The surface that this nanobody covers on its target, the UPF0250 protein Q91_1753 from Gammaproteobacteria, centres on a patch of methionine and leucine side chains carried by β-strands. Lysines line one side of the patch, while the C-terminal strand and a neighbouring helix form the other. Everything said here about binding, structures and outcomes alike, comes from computational prediction and not from measurement.

Target sequence: MTDNPDDQHNALMDYPCEFTIKTMGLSNIEFDVIVVEIVRRHAPDLSENAVSSKFSKSKKYVSVSITLTAQNKQQMDAIYQDLTDCEHVLMSL

Starting nanobody: EVQLVESGGGVVQPGRSLRLSCAASGFTIDDYSMHWVRQAPGKGLEWIGNIWLDEDTTYNPSLKSLVTISRDDSTNTLYLQMNSLRAEDTAIYYCARSEPKFVGYLDINFDSWGKGTLVTVSS

Co-folded model of the target and the binder:
Amino acid sequence: MTDNPDDQHNALMDYPCEFTIKTMGLSNIEFDVIVVEIVRRHAPDLSENAVSSKFSKSKKYVSVSITLTAQNKQQMDAIYQDLTDCEHVLMSL
Amino acid sequence: EVQLVESGGGVVQPGRSLRLSCAASGFTIDDYSMHWVRQAPGKGLEWIGNIWLDEDTTYNPSLKSLVTISRDDSTNTLYLQMNSLRAEDTAIYYCARSEPKFVGYLDINFDSWGKGTLVTVSS
């Protein structure tokens, strides 16, 4: 099958487009603040309505989802690079 | 010792449903992203989907309407529900545990795999 999910996610994207980033971190830190700060470096007009969070059932973890209008591939690559470099980001898609 | 043991495979008729189980030991499944992956005869690995630590799920878009992933934290068991099975769903089905950190599902490395359970869809 040629339709790999990541290939569909990145291939044939017409910028600008709406995109949602999901991240996971520990709930005992201000993880939402950390993630929003990373995203705002590259999307400074990000509204607070663009951000949602959800605790895991045990409340040990929190997910933060950010919906933005992605302007170009360079912007998205920079965001994901900063998420990768952040020790507090356990997982991101 | 981390172990993943799949079960529930077998021969089923097209159009039927099947639920696979993956019993995990040596770790707590709600601390990891848990995945289902399959390999049809003579083909490469195909990612089916995952369940996140917050129980959210992400699916391969081509399979999204046919599969549901869930887990039972009290029994440390991962499940794959498959509906409307077709001959092309014949494969060995594996459960897998991701490495703790990943970005994008093409870059996911699995540090533990089950032995797989064979599903054959045949009339």

Residues are numbered sequentially along each chain, not by an antibody scheme. At the start, the binder's CDR2 lays Trp52 and Leu53 over target Met24, while its Asp54 and Asp56 pair with target Lys22. In CDR1, Asp31 pairs with target Lys60, and the CDR3 backbone hydrogen-bonds to target Ser92. Each candidate is made from the incumbent, the best design so far, and compared with it.

## Candidate 1: L53K

L53K is predicted to be deleterious. The binder's Leu53 rests against target Met24, Tyr61 and Met91, and with lysine there the model finds no reliable placement for the nanobody. A charged group is probably costly to bury among these largely nonpolar side chains.

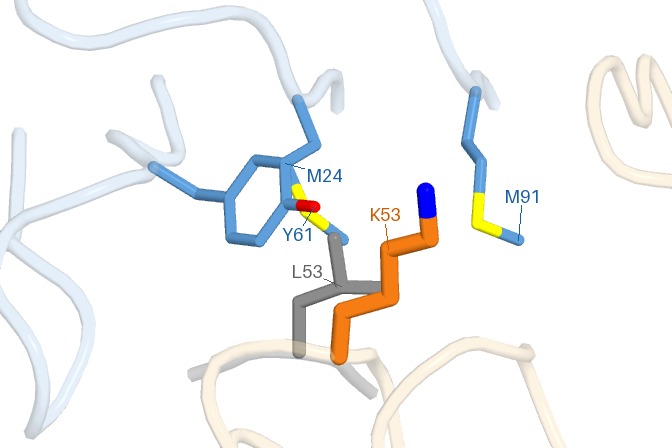
L53K beside target Met24, Tyr61 and Met91, with the old side chain gray, the new one orange and target residues blue. These views use one predicted model apiece and draw its polar contacts as dashes; some don't hold up in repeat predictions, and the text doesn't count them.

## Candidate 2: D30N/Y32V

D30N/Y32V is less likely to bind, by the model. In the incumbent, binder Asp30 only grazes target Ser58 and Tyr61, as binder Tyr32 does target Met91. The candidate has no dependable docking arrangement, a loss that such marginal contacts do not explain.

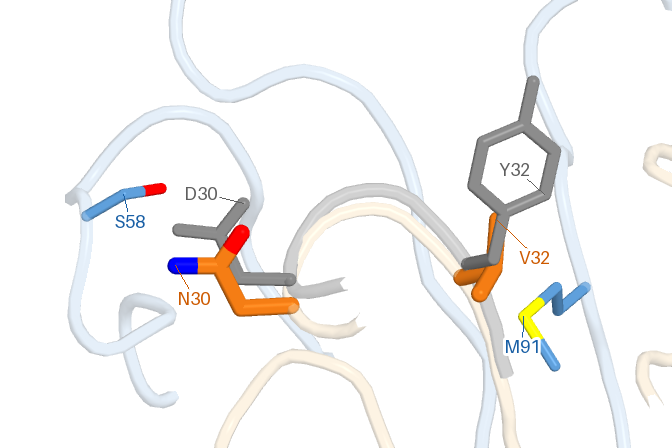
D30N/Y32V with target Ser58 and Met91.

## Candidate 3: W52Y

W52Y is predicted to be neutral, so the starting design remains the incumbent. The smaller ring still covers target Met24 and Leu93 but no longer reaches Lys22. The nanobody shifts, bringing its Asp54 against target Ser63 and losing the backbone hydrogen bonds from CDR3 to target Ser92. Tyrosine appears to be an adequate aromatic cover here.

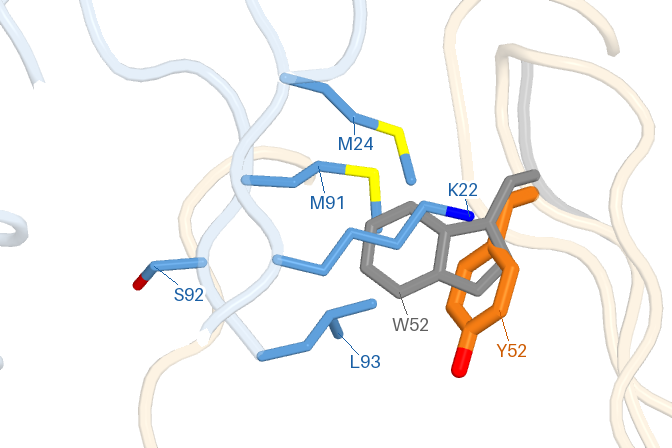
W52Y with target Lys22, Met24, Met91, Ser92 and Leu93.

## Candidate 4: P100R/F102E

P100R/F102E is superior by the score and becomes the incumbent. Binder Pro100 hardly reaches the target, whereas Arg100 lies against target Tyr61 and hydrogen-bonds to it. Binder Glu102 gives up the phenylalanine's contact with target Leu93, but its backbone now pairs with target Leu90 as well as Ser92. An added anchor and fuller pairing along the strand may both help, although their contributions cannot be separated.

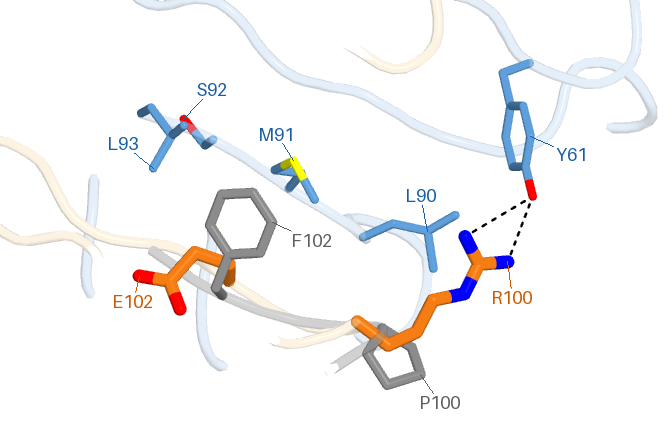
P100R/F102E with target Tyr61 and Leu90 through Leu93.

## Candidate 5: D54Y/Y105N

D54Y/Y105N is expected to be a much weaker binder. The incumbent's Asp54 forms a salt bridge with target Lys22 and a hydrogen bond with target Ser63. Its Tyr105 leans on target Met13, Met76 and Tyr80 and hydrogen-bonds to Asp77. With both replaced, the model cannot place the nanobody reliably, plausibly because separate parts of the interface lose their anchors together.

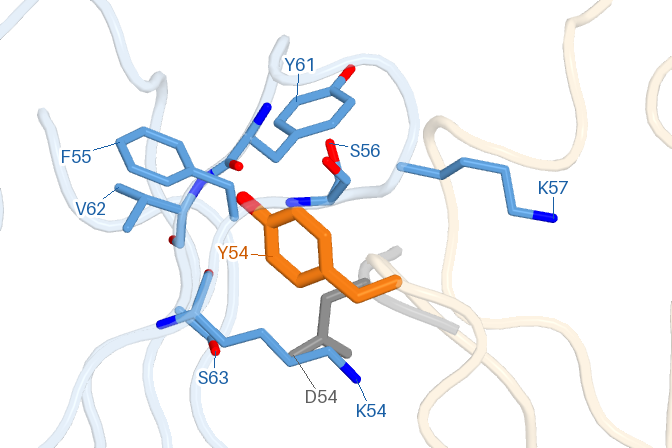
D54Y laid onto the earlier design's pose, near target Lys54, Ser56, Tyr61 and Ser63.

## Candidate 6: D31I/D54E

By the score, D31I/D54E is inferior. Binder Ile31 trades a salt bridge with target Lys60 for nonpolar contact with Met24, Tyr61 and Leu90. Binder Glu54 leaves target Lys22 and Ser63 for Lys57, and in the shifted pose binder Leu53 loses target Tyr61 and Met91. Keeping the charge at position 54 does not, in this pairing, keep its partners.

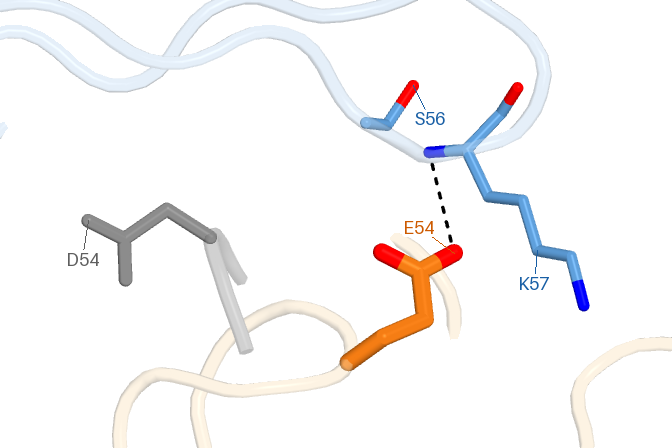
D54E near target Ser56 and Lys57, with the old binder laid onto the new pose.

## Candidate 7: D107P

D107P is predicted to be beneficial and is carried forward. Neither residue at this CDR3 position makes lasting contact with the target, so the effect appears indirect. The pose adjusts: binder Leu53 reaches target Leu90, and binder Asp54 gains a salt bridge with target Lys54 while leaving target Ser56. Proline restricts the backbone and may hold the loop in a favorable shape.

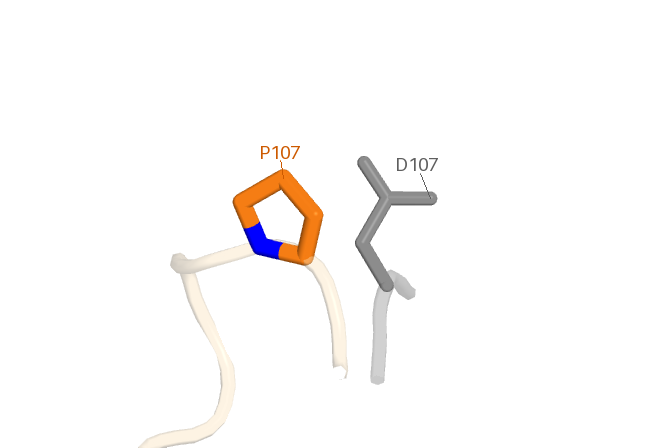
D107P with the old binder laid onto the new pose and no target residue close enough to draw.

## Candidate 8: L53W/Y105V

The model makes L53W/Y105V far less likely to bind. Binder Trp53 spreads toward target Lys22, Thr23 and Leu93 but abandons Tyr61 and Leu90, while binder Val105 cannot keep the hydrogen bond to target Asp77. As the pose shifts, binder Asp54 loses target Met24 and Lys54. The bulky indole may displace CDR2, though the missing tyrosine could matter as much.

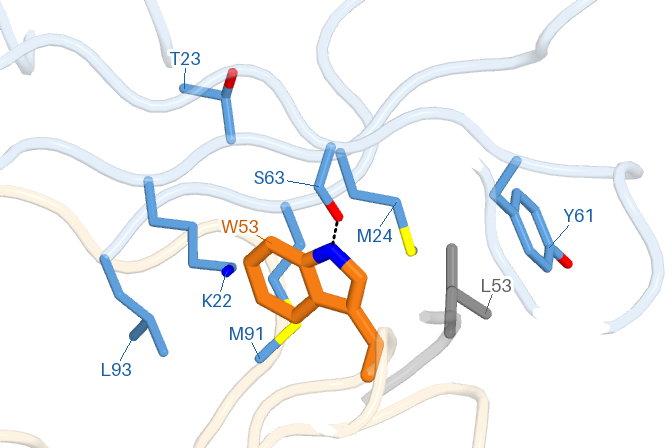
L53W among target Lys22, Thr23, Met24, Tyr61, Ser63, Met91 and Leu93.

## Candidate 9: W52Y/K101R

W52Y/K101R is expected to be a stronger binder and takes over as incumbent. Binder Tyr52 covers target Met24, Met91 and Leu93, just as tryptophan does. Binder Arg101 retains the hydrogen bonds to the backbone of target Thr84, Cys86 and Val89 and adds contact with Leu90. Elsewhere, binder Asp30 gains a salt bridge with target Lys60. Guanidinium suits a cluster of carbonyls, and the neutral result for W52Y alone hints that arginine contributes, but that result comes from an earlier background.

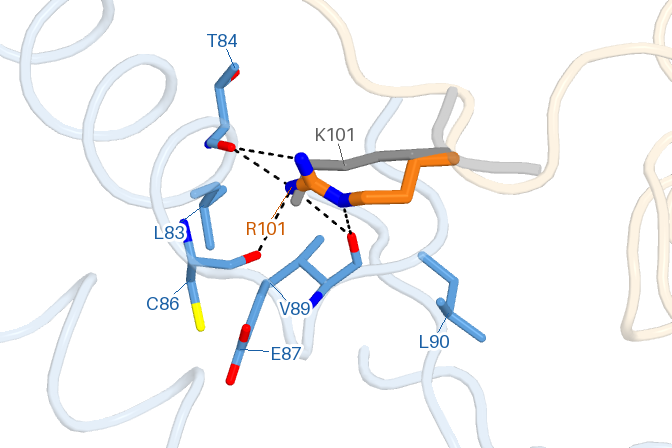
K101R with target Leu83, Thr84, Cys86, Glu87, Val89 and Leu90.

## Candidate 10: Y105K

Y105K is about level with the incumbent by the score and is not adopted. Binder Tyr105 lies along the target helix at Asp77, Tyr80, Gln81 and Thr84. Lysine exchanges that broad contact for a salt bridge with target Asp77, while approaching the like charge of target Lys73. The gains and losses seem to cancel.

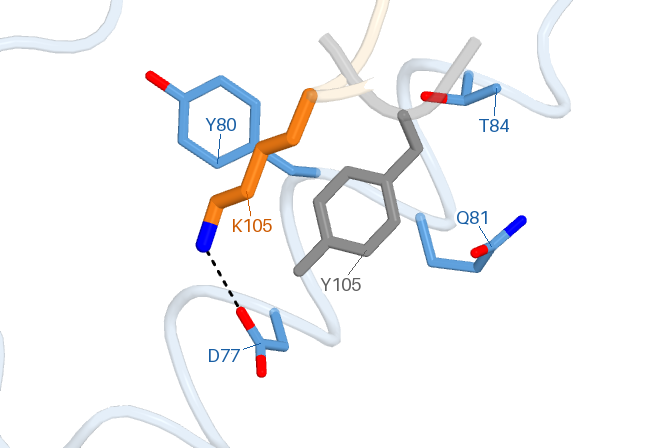
Y105K beside target Asp77, Tyr80, Gln81 and Thr84.

## Candidate 11: R101K/I108P

R101K/I108P is predicted to be deleterious. Binder Lys101 keeps the arginine's partners, and Pro108 forfeits only a faint contact with target Asp3. Farther away, binder Ser33 loses target Met91 and binder Leu53 loses target Met24. The local contacts explain little, and either the return to lysine or a proline next to binder Pro107 could be responsible.

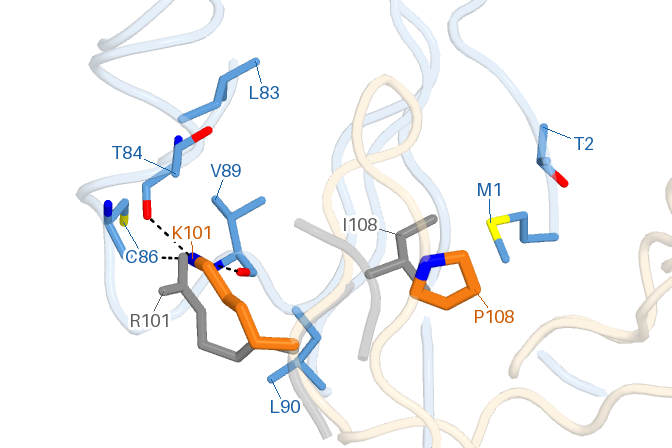
R101K/I108P with target Met1, Thr2, Thr84, Cys86, Val89 and Leu90.

## Candidate 12: D31F

D31F is far inferior by the score. Phenylalanine touches target Tyr61 but cannot reproduce the aspartate's hydrogen bond to it or its salt bridge with target Lys60. Binder Arg100 also loses its hold on that tyrosine. This single mutation suggests that Asp31 supports a polar network for which ring contact is a poor substitute.

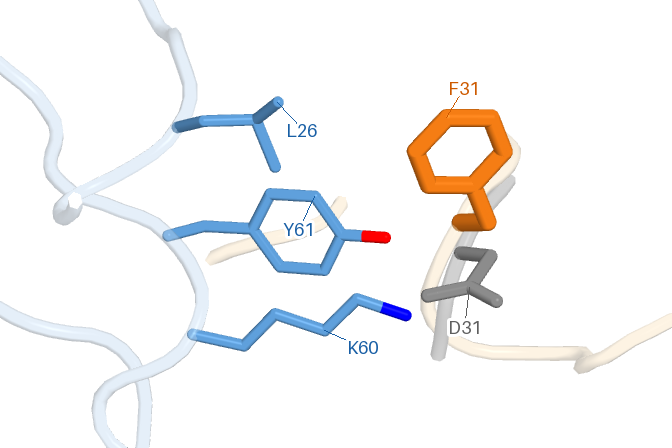
D31F near target Leu26, Lys60 and Tyr61.

## Candidate 13: S33E

With S33E, the nanobody is expected to be a weaker binder. Both side chains touch target Met91, but the glutamate finds no charged partner, and binder Asp54 loses its salt bridge with target Lys54. An unpaired carboxylate beside methionine probably sheds water without compensation.

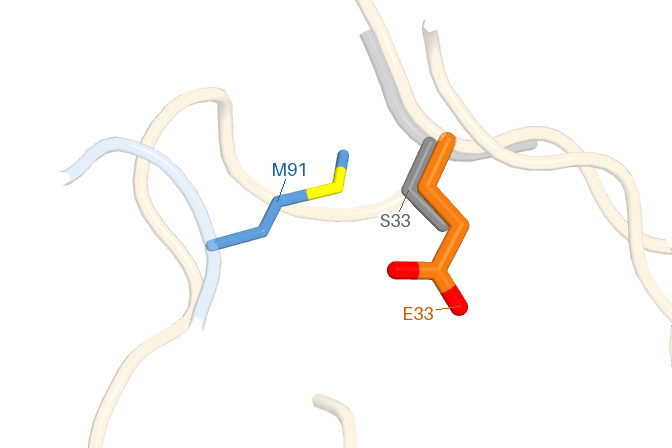
S33E beside target Met91.

## Candidate 14: D30F/D54E

D30F/D54E is predicted to be strongly deleterious. The incumbent's Asp30 engages target Ser58 and Lys60, and its Asp54 links target Lys22, Lys54 and Ser63. No convincing complex emerges for the candidate. Phenylalanine removes a charge and glutamate may overreach a closely fitted site, but the share of each is unknown.

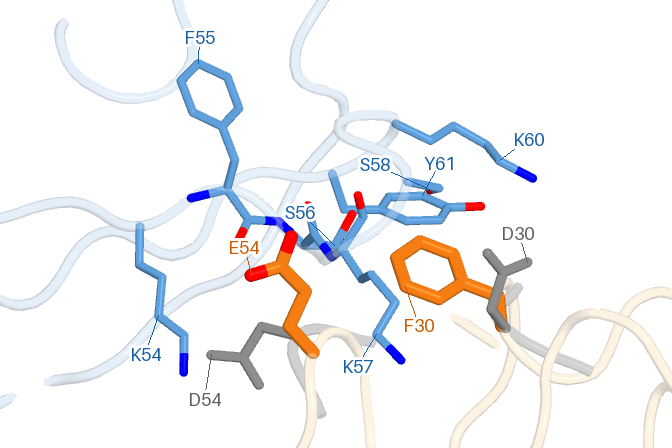
D30F/D54E laid onto the earlier design's pose, near target Lys54, Ser56, Ser58, Lys60 and Tyr61.

## Candidate 15: Y52W/R100Y

Y52W/R100Y is much less likely to bind, by the model. Binder Trp52 touches target Lys22 in place of Met24, and Tyr100 still hydrogen-bonds to target Tyr61 but rests on Leu90. Salt bridges from binder Asp30 to target Lys60 and from binder Asp54 to target Lys54 disappear. Because tryptophan serves in earlier incumbents, suspicion falls on the loss of arginine, although that change is not isolated.

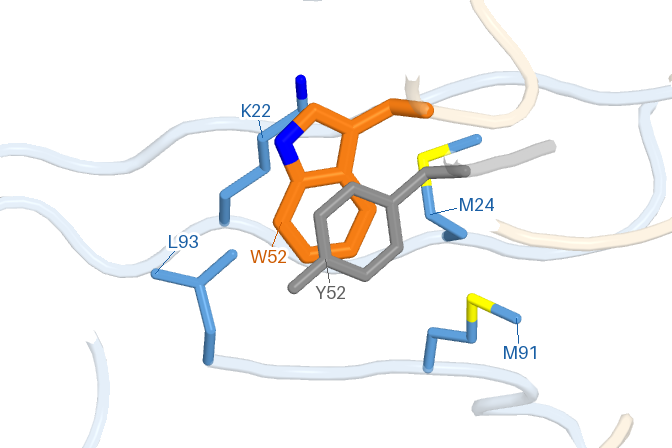
Y52W with target Lys22, Met24, Met91 and Leu93.

## Candidate 16: Y52M/D56Y

A far weaker binder is expected from Y52M/D56Y. The mutations remove the binder's ring over target Met24, Met91 and Leu93, along with a carboxylate paired with target Lys22 and Lys54. The model no longer settles on a trustworthy pose. Flexible methionine may cover the patch less well, and tyrosine cannot balance the lysines' charge.

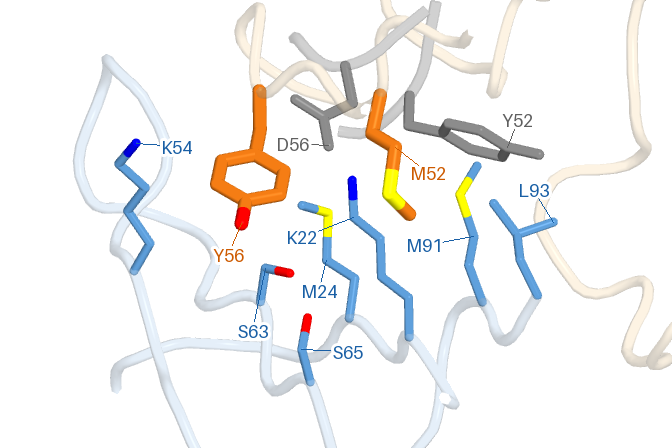
Y52M/D56Y with target Lys22, Met24, Lys54, Met91 and Leu93.

## Candidate 17: L53Q/Y105D

L53Q/Y105D is inferior by the score. Binder Gln53 keeps target Met24 and Tyr61 but loses Leu90 and Met91, and binder Asp105 has no persistent partner. A polar amide probably suits the nonpolar patch less well than leucine, and the new carboxylate may be repelled by target Asp77.

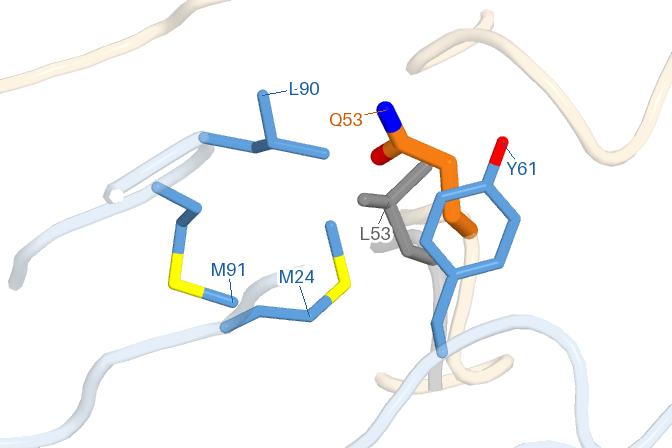
L53Q with target Met24, Tyr61, Leu90 and Met91.

## Candidate 18: D54W

By the model, D54W makes binding far less likely. Tryptophan cannot supply the aspartate's salt bridges with target Lys22 and Lys54, and the nanobody's placement becomes uncertain. Here the cost belongs to position 54 alone, and presumably reflects lost charge, excess bulk or both.

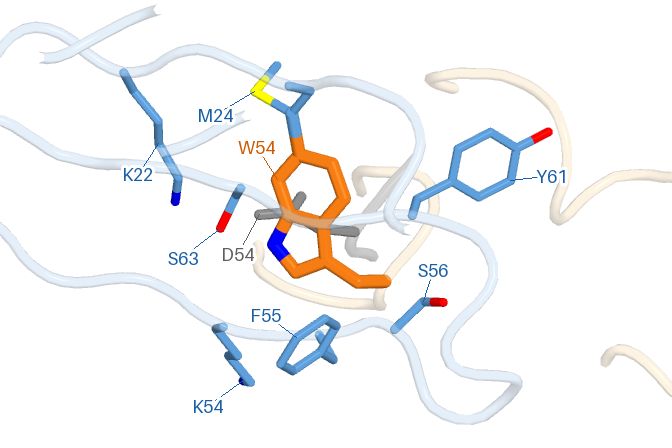
D54W among target Lys22, Met24, Lys54, Tyr61 and Ser63.

## Candidate 19: D31M/V103L

D31M/V103L is predicted to be deleterious. Binder Leu103 meets target Thr84, Val89 and Met91, as valine does. Binder Met31 loses the salt bridge with target Lys60 and only brushes target Tyr61, against which binder Arg100 no longer lies. The resemblance to D31F points to the missing aspartate, without excluding a cost from leucine.

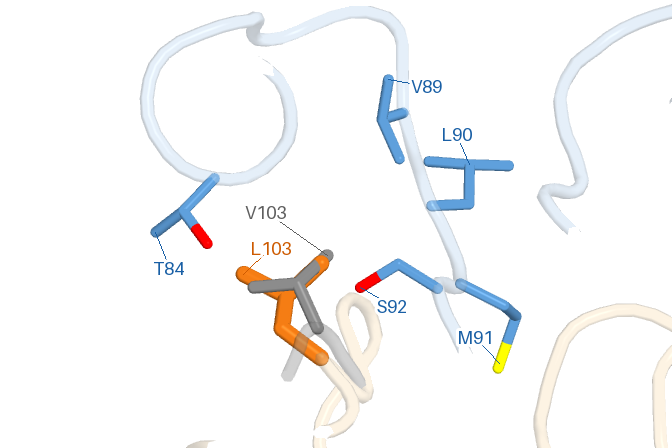
V103L with target Thr84 and Val89 through Ser92.

## The resulting design

The best design overall is candidate 9, which carries W52Y/P100R/K101R/F102E/D107P relative to the start. It is far superior to the starting nanobody by the score, and its interface is predicted with confidence.

Final nanobody: EVQLVESGGGVVQPGRSLRLSCAASGFTIDDYSMHWVRQAPGKGLEWIGNIYLDEDTTYNPSLKSLVTISRDDSTNTLYLQMNSLRAEDTAIYYCARSERREVGYLPINFDSWGKGTLVTVSS

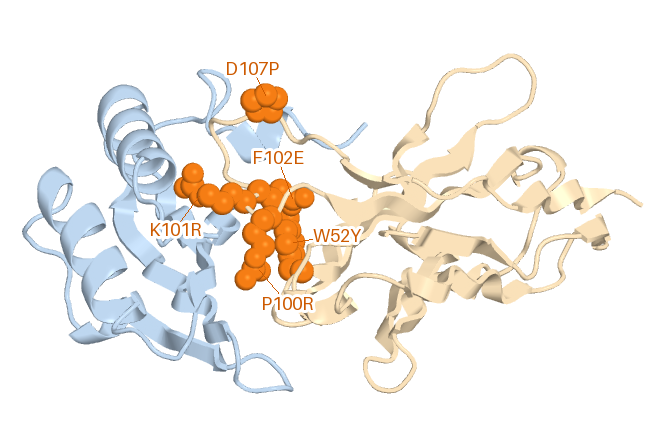
The whole final complex, with the target pale blue, the binder pale orange and side chains that differ from the start as orange spheres.

## What the target wants

The predictions favor a nonpolar centre bordered by well-placed acids. At the centre, an aromatic residue at binder position 52 and leucine at 53 cover target Met24, Leu90, Met91 and Leu93, with a small serine at binder position 33 alongside. At the border, binder Asp30 and Asp31 meet target Lys60, while binder Asp54 and Asp56 meet target Lys22 and Lys54. Among these acids, the evidence is most direct for Asp31 and Asp54.

In CDR3, the favored combination has Arg100 on target Tyr61, Arg101 at the backbone near the end of the target helix, the main chain of Glu102 paired with the target's C-terminal strand, and a proline at 107 that makes no lasting contact. Binder position 105 accepts tyrosine or lysine, both able to engage target Asp77.

The predictions disfavor large nonpolar rings in place of binder Asp31 or Asp54, and charges brought into the centre, such as lysine at 53 or glutamate at 33. Candidates with glutamate at 54, or with tryptophan or glutamine at 53, also fare poorly, though each carries a second mutation that may share the blame.